User: A glycine sits on a helix of Protein Syd from Aeromonadaceae, within the site my minibinder is modelled to cover.

Target: MADQVLSALERLFARWLNQGTNQGSLPLCQWDASWRSPCELGEPHAGQIAWRPTRRDSAEDFSALEQALELTLHPAIKAFYGHWFSRPLPLWFKGLQLTLLQPWNGDDLDLLKENQIGHLLMLRKLKREPSLFLASCRGDMALVSLDNQSGEVIFERLDSGKRVVLSPDLASFLARLEP

Starting binder: SSNKFVDPDKKENMIRAYLTLLTLLKEAGRYDEAEEIRELFENPNGTEDSAEKFKKAFRKVIEEVRQ

How are mutations to this binder judged?

Reply: Every structure is computed, and every outcome comes from comparing predicted interfaces, with nothing measured.

User: Evaluate tyrosine in place of Thr20.

Reply: Predicted affinity falls sharply. Thr20, on the binder's first helix, rests against that target glycine, Gly118, and Met122. Tyrosine yields no reliable pose, suggesting too little room for a ring.

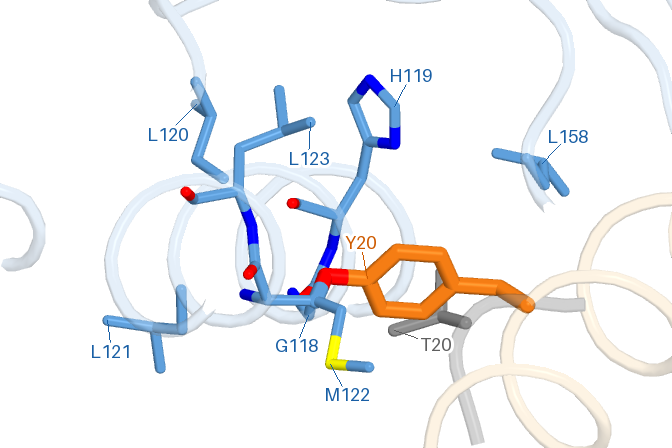
Tyrosine (orange) in place of Thr20 (gray), near target Gly118 and Met122 (blue). Throughout, dashed lines are the polar contacts of just the one model drawn; the text counts only contacts that most of the models share.

User: Should glutamine in place of Ser2, with alanine in place of Thr23, increase affinity?

Reply: No, a large decrease is expected. Loop residue Ser2 has no steady contact, whereas Thr23 touches target Met122. Alanine may lose that packing, but the pose is uncertain and neither mutation is tested alone.

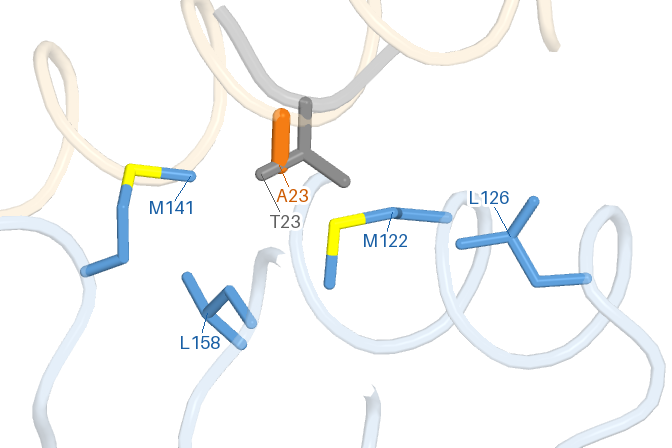
Alanine in place of Thr23, near target Met122 and Leu126.

User: Does tyrosine in place of Lys10 make a better binder?

Reply: No, it is predicted to be worse. Lys10, on the first helix, has no consistent partner and the design cannot be placed confidently, so contacts offer no explanation.

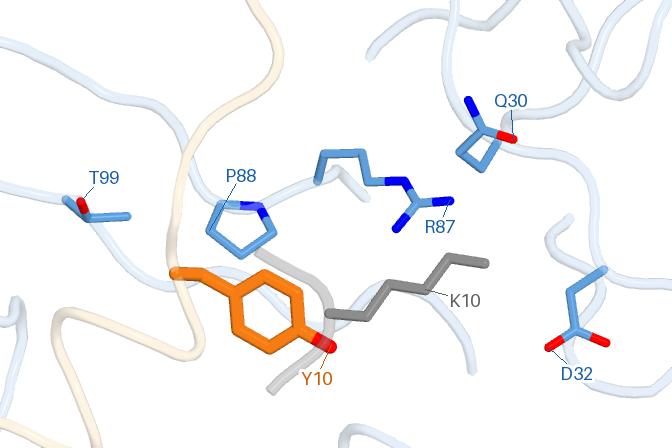
Tyrosine in place of Lys10, overlaid on the earlier pose near target Asp32 and Arg87.

User: With tyrosine in place of Asn13 and lysine in place of Arg66, how does binding compare?

Reply: Modelled binding is worse, with no dependable pose. Asn13 hydrogen-bonds to target Asp108 and Asn115, while Arg66 leans on target Leu121. Either mutation could be responsible.

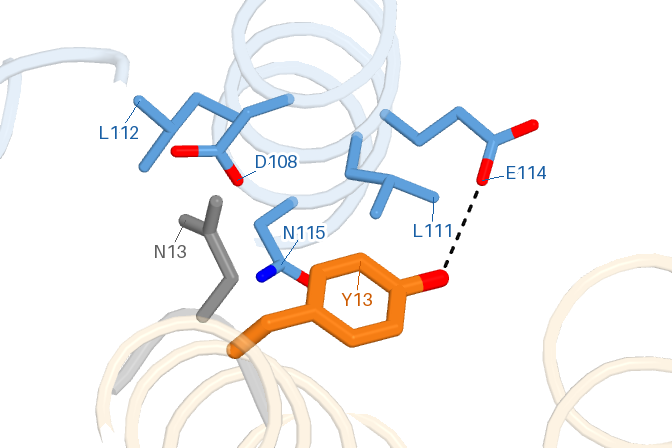
Tyrosine in place of Asn13, near target Asp108, Leu112 and Asn115.

User: Is serine in place of Phe5 likely to hurt?

Reply: Yes, weaker binding is predicted. Phe5 lies in a loop without steady target contact, and the new pose is uncertain, leaving the cause unclear.

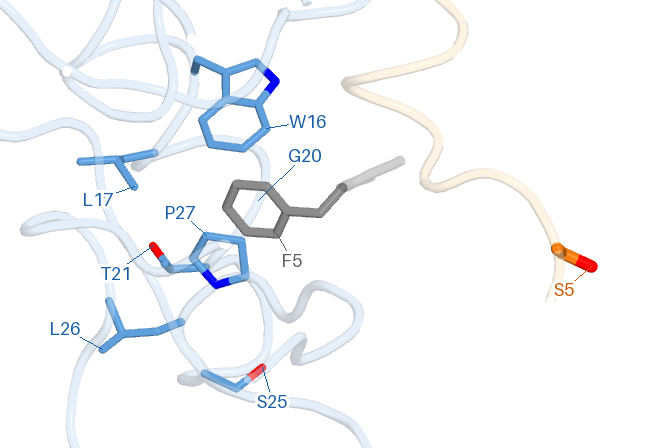
Serine in place of Phe5, overlaid on the earlier pose near target Trp16 and Leu26.

User: Evaluate tyrosine in place of Lys55.

Reply: Predicted affinity rises greatly, making this design the current lead. Lys55, on the third helix, has no steady partner. Tyrosine packs against target Leu111 and Asn115 and hydrogen-bonds to the latter. A ring with a polar tip plausibly suits this mixed surface.

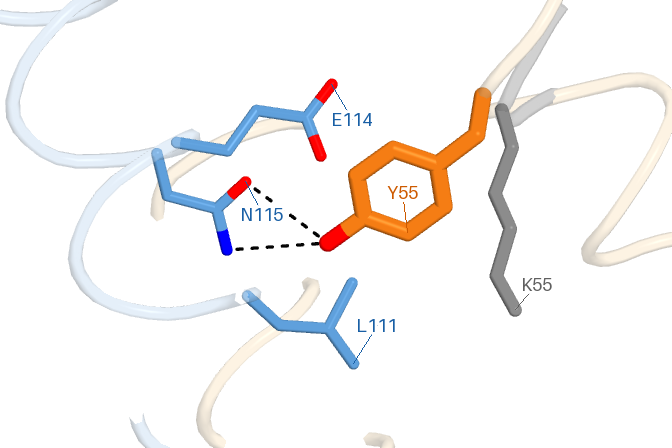
Tyrosine in place of Lys55, near target Leu111 and Asn115.

User: Should valine in place of Ile15, with isoleucine in place of Arg59, increase affinity?

Reply: No, a steep drop is expected, with no reliable pose. Ile15 lacks steady contact, but Arg59 forms a salt bridge with target Glu114. Losing that charge pair is the likelier cause, though it is not isolated.

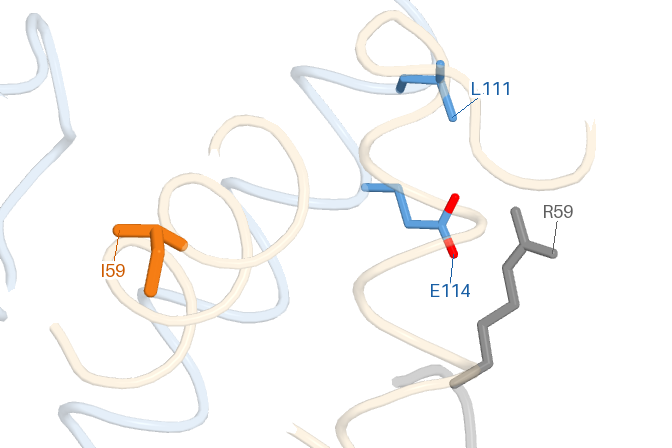
Isoleucine in place of Arg59, overlaid on the earlier pose near target Glu114.

User: Does leucine in place of Glu27 improve the binder?

Reply: No, it is predicted to be far worse. Both side chains touch target Leu126, and binder Leu19 even gains contact with target Asp140, so the contacts do not explain the loss.

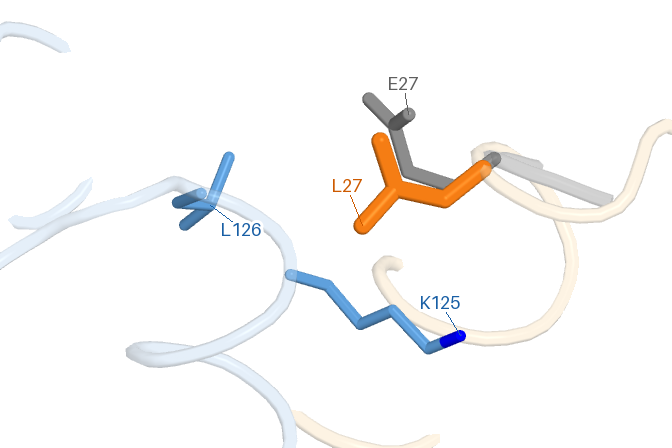
Leucine in place of Glu27, with the old binder overlaid on the new pose, near target Lys125 and Leu126.

User: With arginine in place of Lys10 and glycine in place of Asn13, how does binding compare?

Reply: Modelled binding is much worse. In the current lead, Lys10 touches target Trp35, while Asn13 hydrogen-bonds to target Asp108 and Asn115 and meets Leu112. Neither replacement keeps a steady contact, and glycine may also loosen the helix.

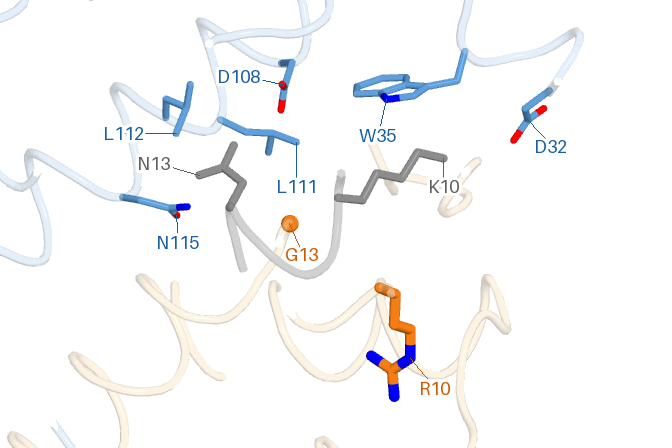
Arginine and glycine in place of Lys10 and Asn13, near target Trp35, Asp108 and Asn115.

User: Is serine in place of Asn13 likely to hurt?

Reply: Yes, a large loss is predicted. Serine keeps the hydrogen bond to target Asp108 and the backbone bond to Asn115, but loses the other Asn115 bond and touches Leu111 instead of Leu112. Asparagine's longer amide probably fits better.

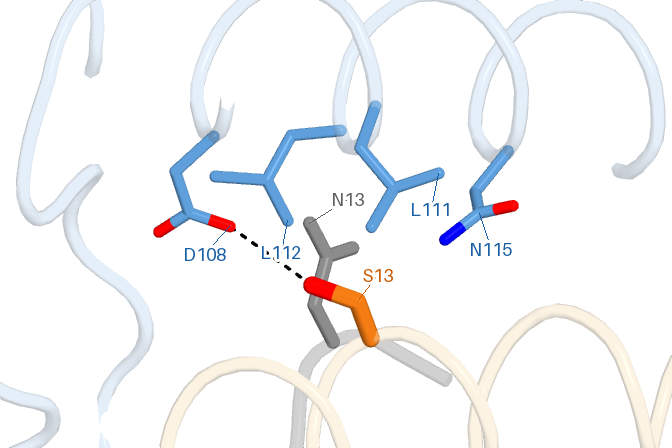
Serine in place of Asn13, near target Asp108 and Asn115.

User: Evaluate glutamine in place of Leu24.

Reply: Computed affinity drops steeply, and the pose becomes uncertain. Leu24 lies against target Met122 and Lys125, whose nonpolar portions probably suit leucine better than a polar amide.

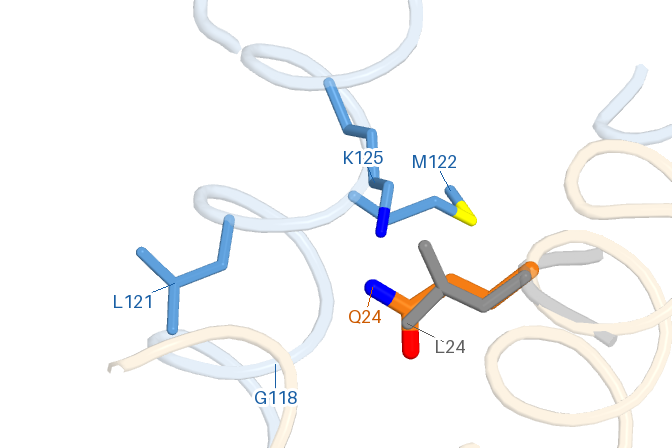
Glutamine in place of Leu24, near target Met122 and Lys125.

User: Should leucine in place of Ala17, with isoleucine in place of Leu19, increase affinity?

Reply: No, a large decrease is expected. Ala17 sits against target Asn115, and Leu19 against target Met141. The design has no dependable pose; added bulk or altered branching could spoil the fit.

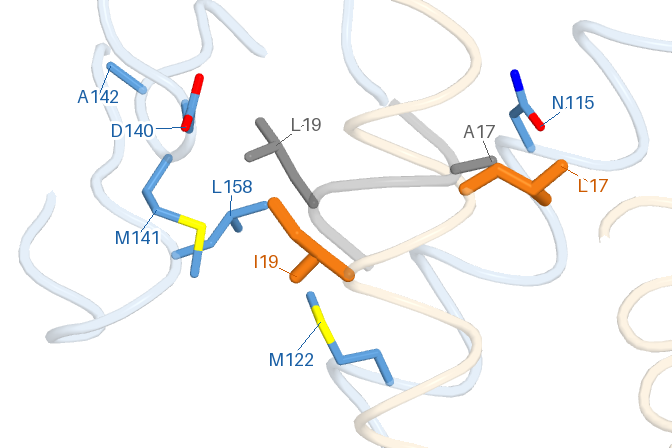
Leucine and isoleucine in place of Ala17 and Leu19, near target Asn115 and Met141.

User: Does proline in place of Arg16 make a better binder?

Reply: Yes, it is predicted to be far better and becomes the current lead. Arginine touches target Leu101, Phe133 and Ser136; proline keeps the first two and trades Ser136 for Leu143. Proline often strains helices, but this hydrophobic patch seems to prefer a compact, uncharged ring. Nearby, binder Ile15 reaches target Ser136, binder Leu19 reaches target Leu143, and binder Asn13 exchanges a hydrogen bond to target Asn115 for one to the Gln102 backbone.

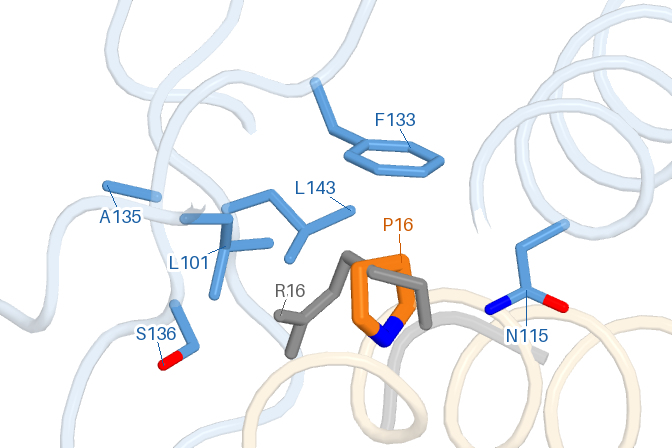
Proline in place of Arg16, near target Leu101, Phe133 and Leu143.

User: With leucine in place of Phe5 and serine in place of Met14, how does binding compare?

Reply: Modelled binding is better, so both mutations join the current lead. Position 5 still lacks steady contact. Met14 grazes target Asn115, and serine only brushes that residue and Leu111. Binder Leu24 gains contact with target Lys125, while binder Tyr55 loses contact with target Glu114. These shifts do not clearly explain the gain or single out either mutation.

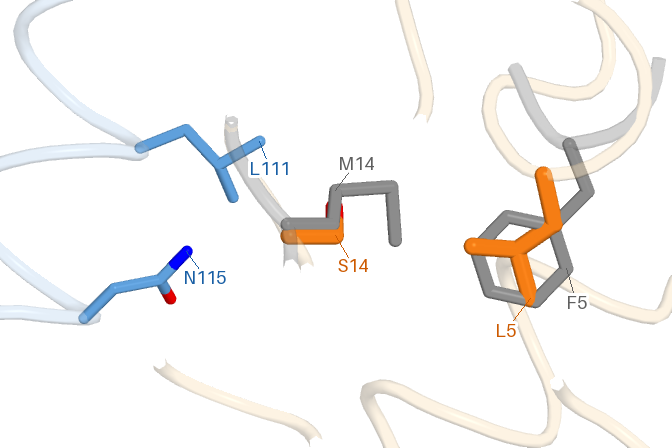
Leucine and serine in place of Phe5 and Met14, with target Leu111 and Asn115.

User: Is leucine in place of Ala17, with isoleucine in place of Thr20, likely to hurt?

Reply: Yes, a large loss is predicted. Both positions keep their partners, and isoleucine adds target His119. Despite further new contacts, binder Glu12 loses its hydrogen bond to target Ser136, and binder Leu19 and Leu24 lose target Leu158 and Lys125, respectively. The extra bulk may displace the helix.

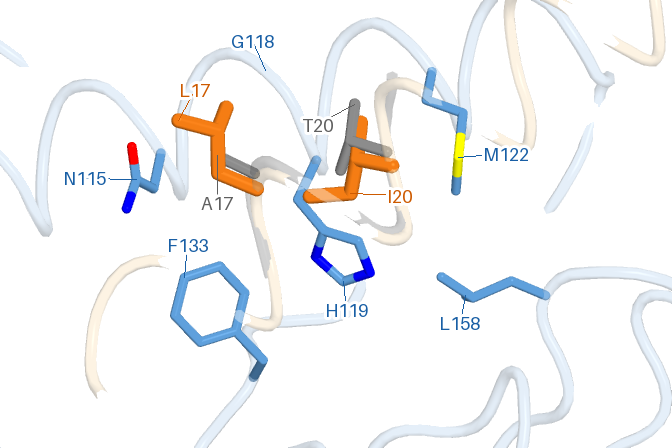
Leucine and isoleucine in place of Ala17 and Thr20, near target Asn115, Gly118 and His119.

User: Evaluate valine in place of Ile15 with methionine in place of Glu27.

Reply: Predicted affinity is about the same, so the current lead stays. Valine keeps the contact with target Ser136, while methionine keeps target Leu126 and adds Asp159. Position 27 apparently need not be charged, although the mutations could offset each other.

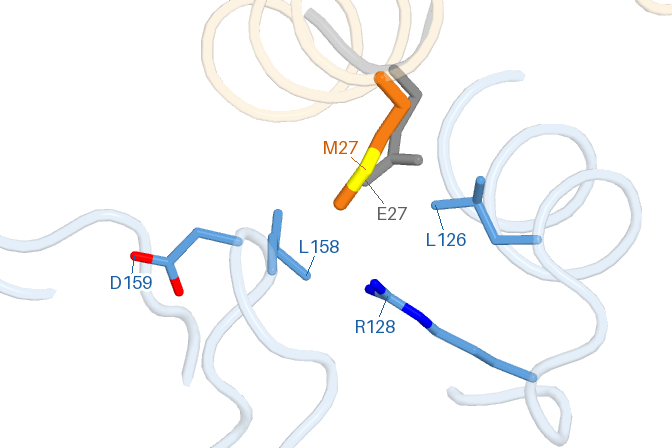
Methionine in place of Glu27, near target Leu126 and Asp159.

User: Which design ranks best overall?

Reply: The one with leucine in place of Phe5, serine in place of Met14, proline in place of Arg16 and tyrosine in place of Lys55. It is predicted to bind far better than the start, with a confidently modelled interface.

Sequence: SSNKLVDPDKKENSIPAYLTLLTLLKEAGRYDEAEEIRELFENPNGTEDSAEKFYKAFRKVIEEVRQ

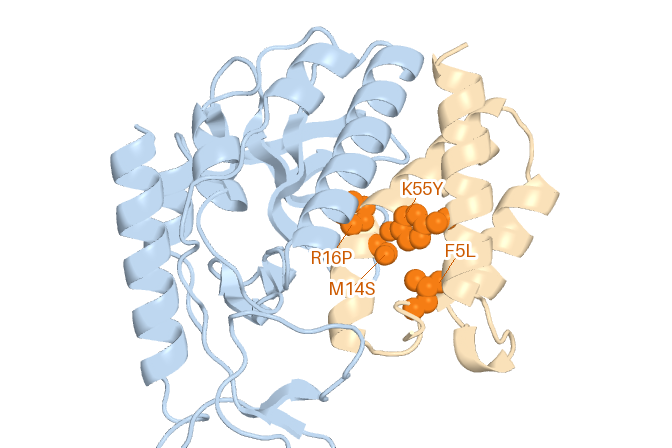
The final complex, with target pale blue, binder pale orange and mutated side chains as orange spheres.

User: What does this target want from a binder?

Reply: On the binder's first helix, the predictions favor compact, nonpolar Pro16 against target Leu101, Phe133 and Leu143, the amide of Asn13 by target Asp108, and hydrophobic Leu24 on target Met122. On the third, they favor aromatic, hydrogen-bonding Tyr55 against target Leu111 and Asn115.

Less certainly, paired mutations support keeping binder Ala17 and Thr20 small, retaining Leu19 and Thr23, and leaving positive Arg59 opposite target Glu114. The predictions discourage a ring at binder position 20, shrinking Asn13, a polar residue at 24 and leucine at 27.